Substitutions in a minibinder for a Pseudomonas HEAT repeat protein

One arginine on the target meets two helices of the starting minibinder at once, sharing a hydrogen bond with one and a salt bridge with the other. It belongs to a HEAT repeat domain-containing protein from Pseudomonas. All structures and binding effects described here come from computation, not measurement.

Target sequence: MNIQNKLSLTELESLLKSDNEQELIEALMYAVFNIDESRWIQAKCHELIYSDKSLNIKGLAITCLGHVARIHGAIDKNITIPLLIKLSKDQDLSGRASDALDDIEQFVKNKDIIR

Starting design: DYERQSRMYYRRILRARRALKSIPNPTPEVRRVIELLGEHLEAIAGGDEARFRRAFRAIASIKGKSSDEALAKEAILFVLHGYADLLRRLRAAQ

The predicted pose of the binder on its target:
Amino acid sequence: MNIQNKLSLTELESLLKSDNEQELIEALMYAVFNIDESRWIQAKCHELIYSDKSLNIKGLAITCLGHVARIHGAIDKNITIPLLIKLSKDQDLSGRASDALDDIEQFVKNKDIIR
Amino acid sequence: DYERQSRMYYRRILRARRALKSIPNPTPEVRRVIELLGEHLEAIAGGDEARFRRAFRAIASIKGKSSDEALAKEAILFVLHGYADLLRRLRAAQ
């Protein structure tokens, strides 16, 4: 990937809505590791989690939120943290949600916010 | 805290490998992923970044035959990308 090239958020939004799960996953992975738009990335992850996408896609969106916490050192305390706590009780998604909460604990400065 | 962060990823990779090993009659592709995840675990334990990256490229080249295999592989790659990115950022901070 080439950081020096202009990267369009509009192109990524289209890919993140794709019915081709492989294409969607690659777009999500690209976005989290290459786009410096933390709030935008979190919003896309929330949309995927609330969507009718597969459990695999939702799980990847949860893992992506953990990467946001690690890469940016910050996370949305009002929306993302309560969502992850809810998901940590979900039979299918709890493992990935717990991993993302561990990332927040390890990498986010204001750990008291998580309480 | 490189050691604590490496242990976090080691546990995640180990858990993924154990889950794959529970699949009955795995395809050759699944068996190769299991073997390569073992290589990742050894690479992390030995601090061998080059070994880690070789095993990562090998997993990335495997084509899943079913939708479930493809998605499981992508979930694993997403975790491995996280560790590779962690290593990159730690070296850049030096």

That arginine is target R70, and it faces binder helices 1 and 4. Each step makes substitutions in the running best, initially the starting design.

Step 1 pairs Q5R with L71I, which in silico should sharply lower affinity. Beforehand, binder Q5 in helix 1 rests against target Q106 and F107, and binder L71 in helix 4 against target E21 and N56. The variant cannot be placed reliably on the target, so contacts do not reveal which substitution is responsible. Neither is kept.

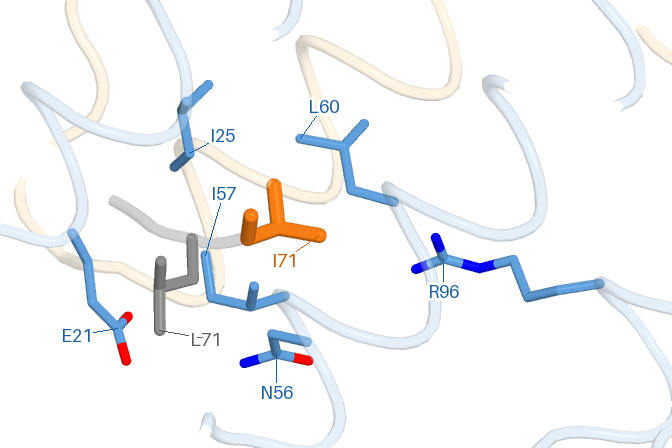
L71I near target E21, I25 and N56, with the old side chain gray, the new one orange and target residues blue. Each close-up shows one of several predicted models, with close polar atoms joined by dashes; some don't hold up in repeat predictions, and the text doesn't count them.

Step 2 combines R15D and F78A, and my prediction is that they greatly weaken binding. Binder R15 normally forms a salt bridge with target D99, while binder F78 covers a mostly nonpolar patch including target M29, V32, F33 and L60. No dependable pose emerges, but charge reversal and an emptied patch are both plausible costs. The pair is dropped.

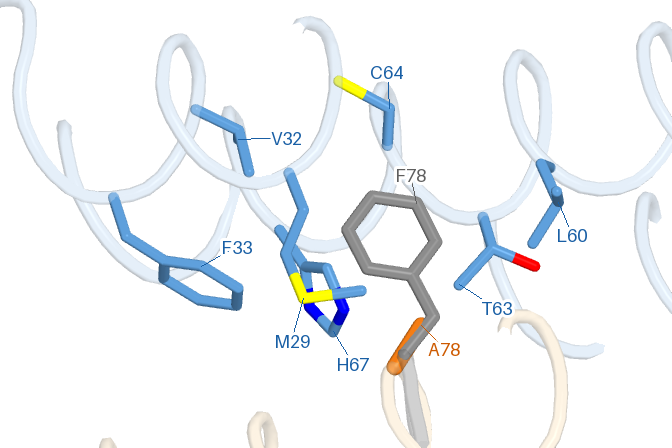
F78A laid onto the earlier design's pose, near target M29, V32, F33 and L60.

With D1N and L71F applied in step 3, binding is expected to be reduced. Binder D1, at the chain's tip, only grazes target Q106, while phenylalanine brings a rigid ring to the position facing target E21 and N56. Crowding is possible, though the variant's placement is too uncertain to tell. The starting design stays.

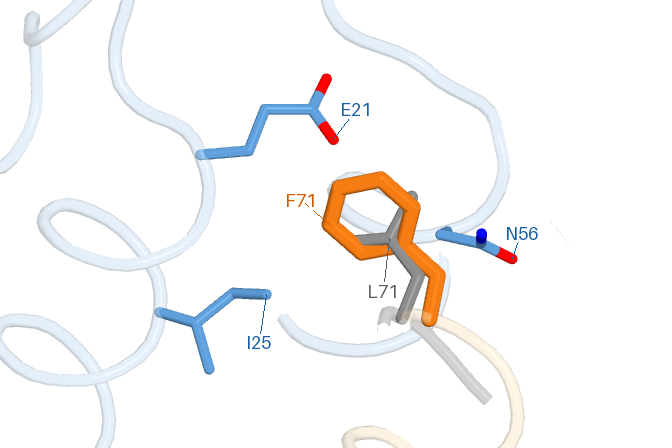
L71F near target E21, I25 and N56.

Relative to the running best, Q5R and R12Y in step 4 make the predicted interaction far weaker. Binder R12 in helix 1 forms salt bridges with target D99 and D103 and a hydrogen bond to the D99 backbone. Tyrosine cannot supply that charge, but there is no trustworthy pose and Q5R may share the blame. Both are discarded.

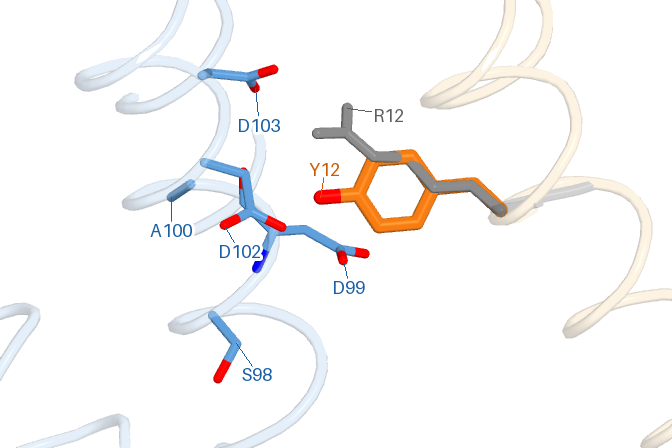
R12Y laid onto the earlier design's pose, near target D99, D102 and D103.

Step 5 introduces E74A and F78L in helix 4, which in silico should raise affinity substantially. Binder position 74 gives up a hydrogen bond to target Q22 and packing against Q22 and I25, settling instead against M29 and L60. Binder L78 reaches less of the target than phenylalanine does, yet retains M29, F33, T63, C64 and H67.

Compact, uncharged side chains may let the helix sit more comfortably on this greasy surface, although neither substitution can be credited alone. Helix 1 also adjusts: Q5 and Y9 gain hydrogen bonds to the target, while R12 loses its salt bridge to target D99. This variant becomes the running best.

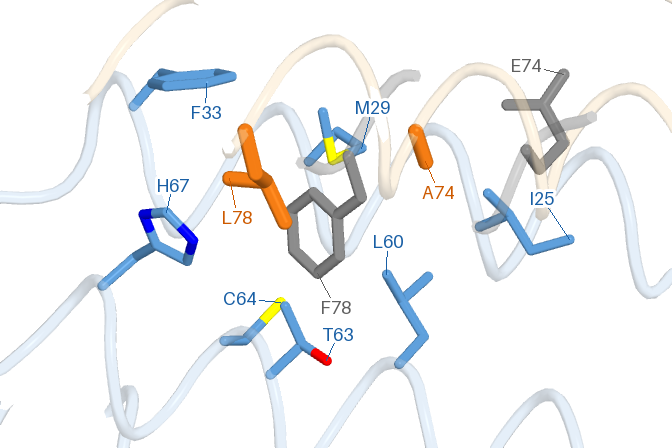
F78L and E74A near target M29, F33, L60 and H67.

For step 6, D68N with L71R, I expect weaker binding. Binder N68 gains a hydrogen bond to target N56. However, binder position 71 loses its hydrophobic contacts with target I25, I57 and L60 and brings a positive charge near target R96. Lost packing and repulsion probably outweigh the new bond, and the pair is set aside.

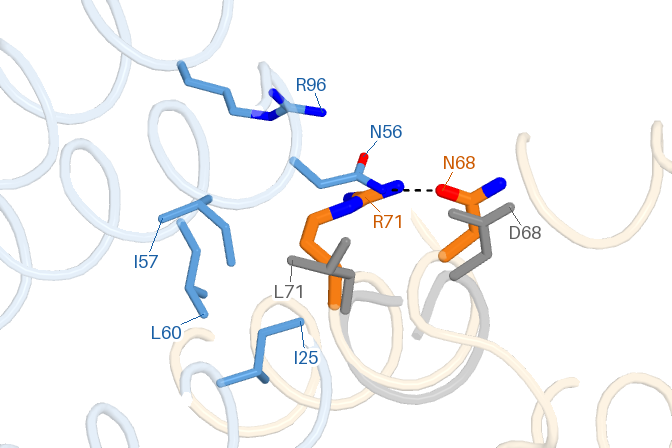
L71R and D68N near target I25, N56, L60 and R96.

With L71V applied alone in step 7, modelled binding is enhanced. Valine keeps target I25 and N56 while releasing I57 and L60, and binder D68 gains a hydrogen bond to target N56. The shorter side chain seems to fit this end of helix 4 better, even though binder Q5 and Y9 lose some contacts. L71V is carried forward.

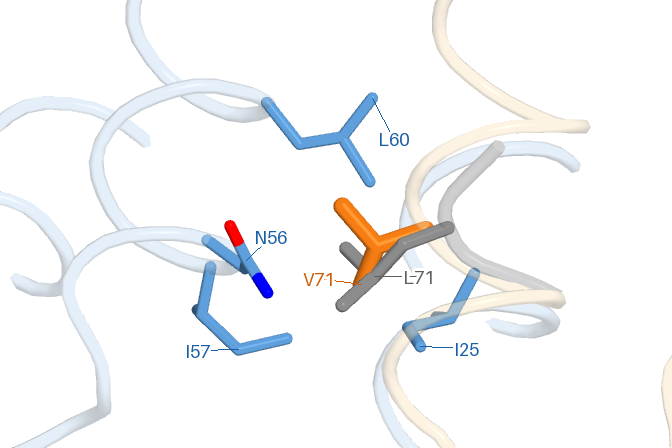
L71V near target I25, N56, I57 and L60.

Relative to the running best, E29D in step 8 makes the computed interaction neither stronger nor weaker. This helix 2 position has no lasting contact with the target in either form, and its charge is conserved. The binder keeps E29.

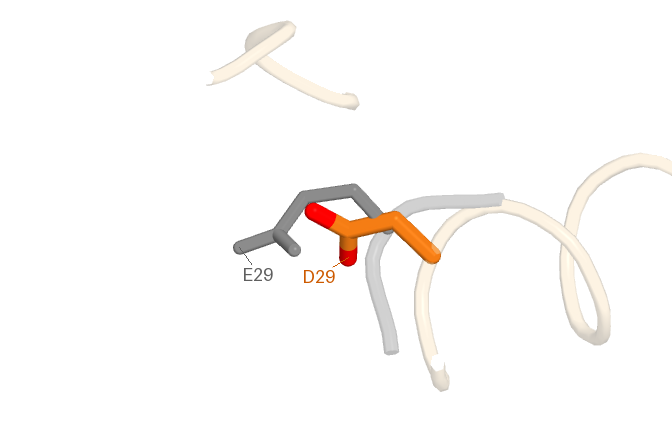
E29D, with no target residue close enough to draw.

Step 9 joins S66T and G82Y, which in silico should lower affinity considerably. Binder loop position 66 loses a faint contact with target Q22. In helix 4, a glycine that merely brushes target R70 becomes a tyrosine lying against R70 and F107. The ring may be too bulky for this spot, a reminder that added contact need not help. Neither substitution is retained.

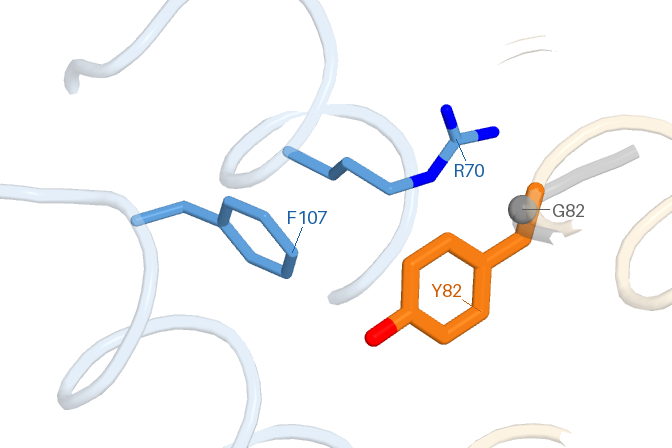
G82Y near target R70 and F107.

My prediction for step 10 is that G82Y with D85Y greatly weakens binding. Both tyrosines meet target I71, but the salt bridge from binder D85 to target R70 disappears, and binder R12 loses its hold on target D99 and D103. The rings apparently buy packing at the expense of charge pairing on both helices. The running best stands.

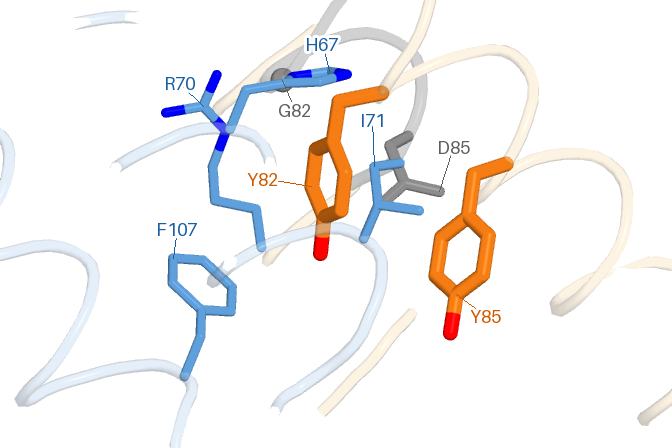
G82Y and D85Y near target H67, R70, I71 and F107.

With R12A applied in step 11, binding is predicted to be severely reduced. Alanine cannot reach target D99 or D103, and the binder shifts, also breaking the salt bridges from its R15 to target D99 and its D85 to target R70. As a lone substitution, this suggests that R12 helps position the whole binder. The arginine stays.

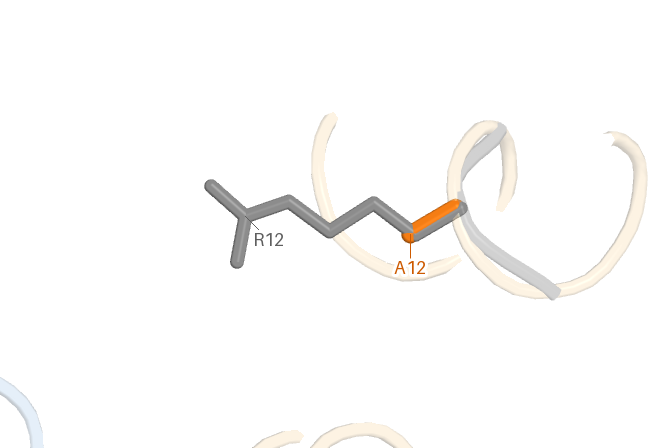
R12A with the old binder laid onto the new pose and no target residue close enough to draw.

Against the running best, M8A and V71L in step 12 make the modelled interaction much weaker. Binder M8 in helix 1 lightly touches target D103, Q106 and F107, whereas alanine only skims Q106. Leucine trades target I25 for L60, and hydrogen bonds from binder S67, D68 and H81 vanish. Undoing step 7 probably explains part of the loss, and both substitutions are rejected.

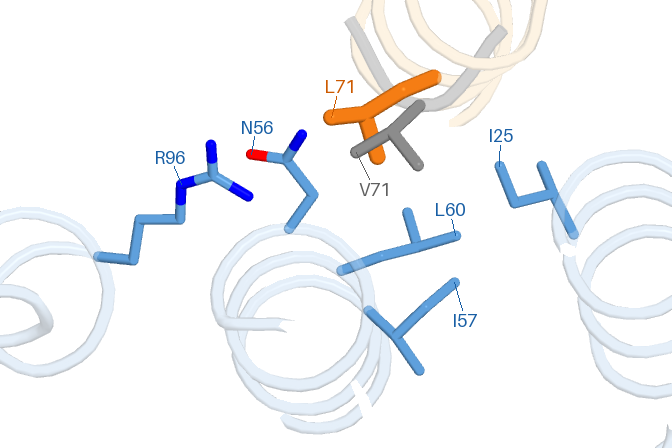
V71L near target I25, N56 and L60.

Step 13 makes Y9F and G82Y, which in silico should lower affinity steeply. Without its hydroxyl, binder position 9 loses its slight contacts with target R70, D103 and F107, while binder Y82 again leans on target R70 and F107. Every variant with G82Y so far fares badly, which points to that ring without isolating it. The pair is left behind.

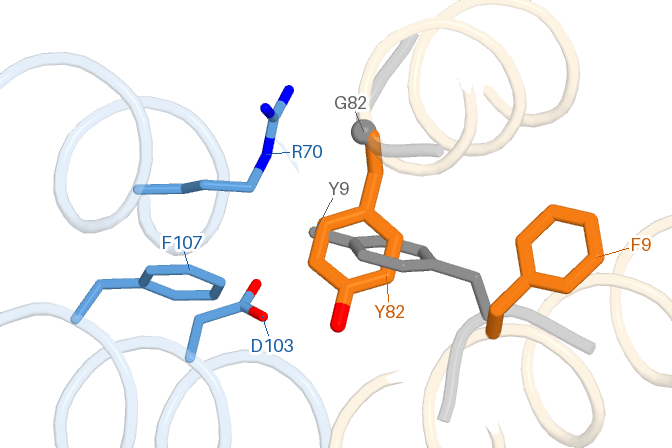
G82Y and Y9F near target R70, D103 and F107.

In step 14, I expect R15D with L78G to weaken binding. The salt bridge from binder position 15 to target D99 is gone, and glycine leaves only glancing contact where leucine fills the patch around target M29, F33 and H67. Glycine also tends to destabilize helices. Either substitution could account for the decline, and neither is kept.

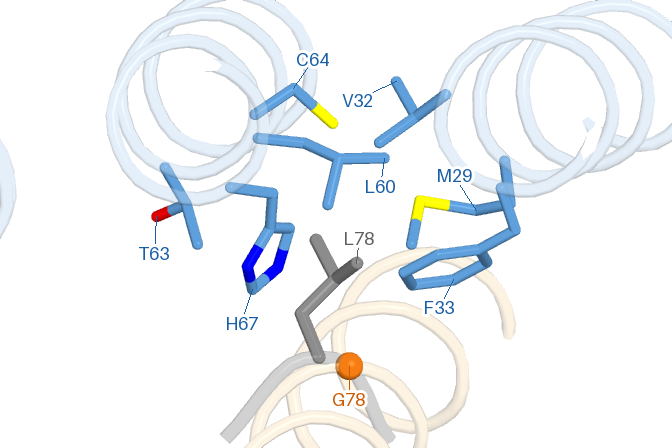
L78G near target M29, F33, T63, C64 and H67.

With G64M and L90K applied in step 15, predicted binding is enhanced. Neither original residue touches the target consistently. The loop methionine now just reaches target Q22, and the lysine in helix 4 stays clear. Elsewhere, binder Q5 regains its hydrogen bond and packing with target Q106, and binder M8 meets target D102. Contacts at the substituted positions do not explain the gain, but both substitutions join the running best.

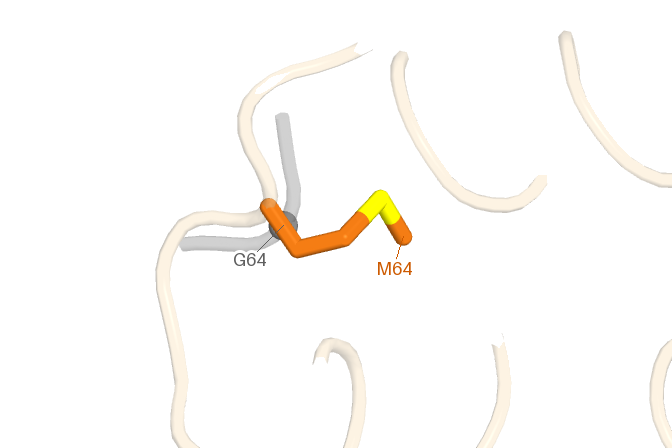
G64M, with no target residue close enough to draw.

Relative to the running best, A75Y and R89V in step 16 leave the computed interaction about as strong. Binder position 75 goes from grazing target L60 to lying against T63 and R96. Replacing binder R89 removes both a hydrogen bond to the backbone of target R70 and a like charge beside it. These effects may cancel, and the pair is not adopted.

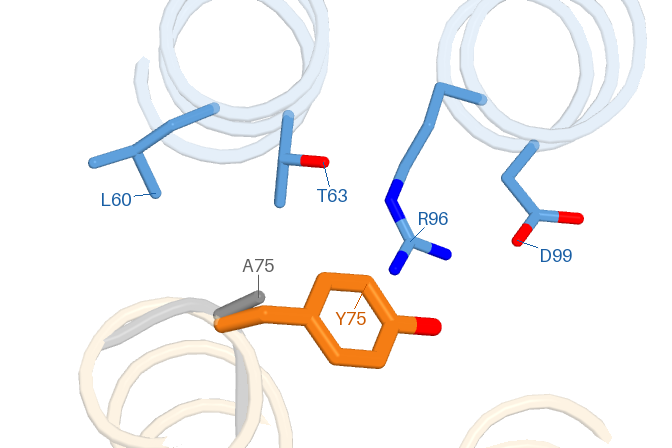
A75Y near target L60, T63, R96 and D99.

Step 17 couples Q5A with V71L, which in silico should greatly lower affinity. Alanine still touches target F107 but loses the packing and backbone hydrogen bond at Q106. Leucine adds target L60, yet step 7 already favors valine there. Both substitutions may contribute, and the binder keeps Q5 and V71.

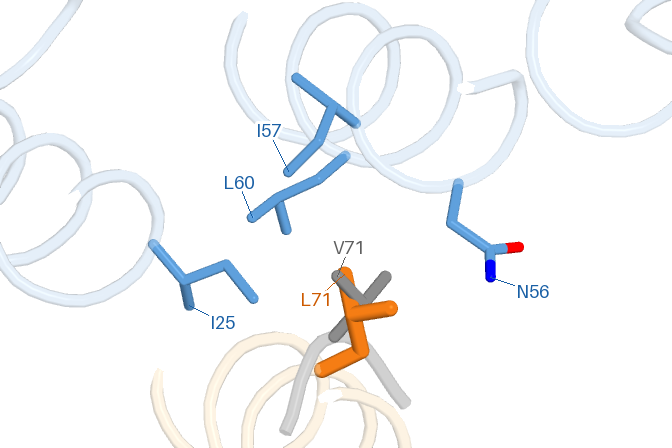
V71L near target I25, N56, I57 and L60.

My prediction for step 18 is that R57S with H81Y leaves binding essentially unchanged. Binder position 57 in helix 3 has no stable target contact either way. At binder position 81, tyrosine keeps target F33 and exchanges a hydrogen bond to target R70 for packing against H67, seemingly an even trade. The running best is retained.

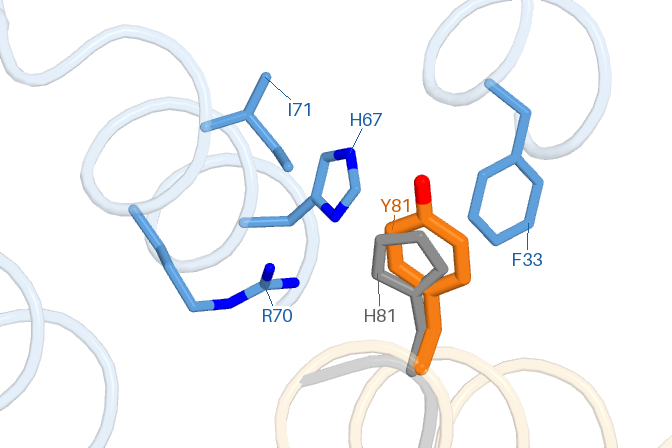
H81Y near target F33, H67, R70 and I71.

With R12N applied in step 19, binding is expected to be reduced. Asparagine loses all of the arginine's contacts with target D99 and D103, and binder Q5 and M8 let go of target Q106 and D102, respectively. Together with R12A, this suggests that the position needs length and positive charge, beyond mere polarity. R12N is dropped.

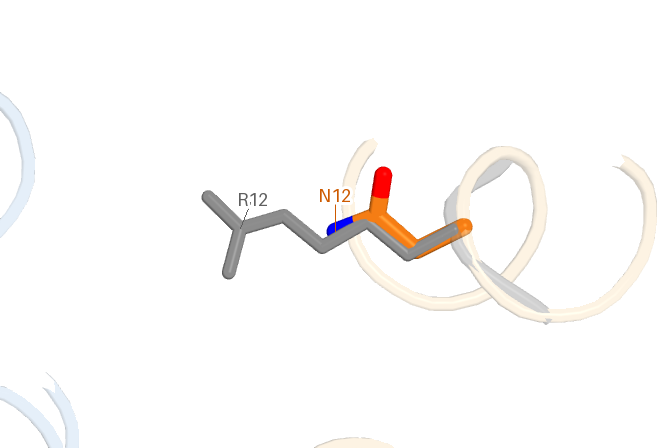
R12N with the old binder laid onto the new pose and no target residue close enough to draw.

The best design overall is the one from step 15, carrying G64M, L71V, E74A, F78L and L90K. It is predicted to bind far better than the start, with a confidently modelled interface.

Final design: DYERQSRMYYRRILRARRALKSIPNPTPEVRRVIELLGEHLEAIAGGDEARFRRAFRAIASIKMKSSDEAVAKAAILLVLHGYADLLRRKRAAQ

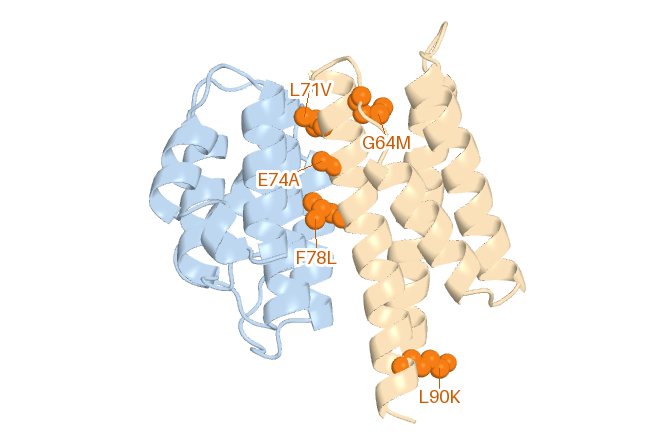
The whole final complex, with the target pale blue, the binder pale orange and side chains that differ from the start as orange spheres.

On binder helix 1, the predictions favor long, positive side chains facing the target's acidic stretch. The evidence is clearest for binder R12, which bridges target D99 and D103, with binder R15 also pairing with D99. Binder Q5, M8 and Y9 add hydrogen bonds and packing around target Q106 and F107, though none is tested alone.

On helix 4, the predictions favor modest nonpolar side chains: binder V71 against target I25 and N56, and binder A74 and L78 together on the patch around target M29, F33 and L60. Near target R70, they favor keeping the binder's small G82 and acidic D85, while position 81 appears to accept histidine or tyrosine. They argue most directly against shortening and neutralizing binder R12 or enlarging V71. From paired substitutions, they also caution against an acid at binder position 15, alanine or glycine at 78, and a bulky ring at 82.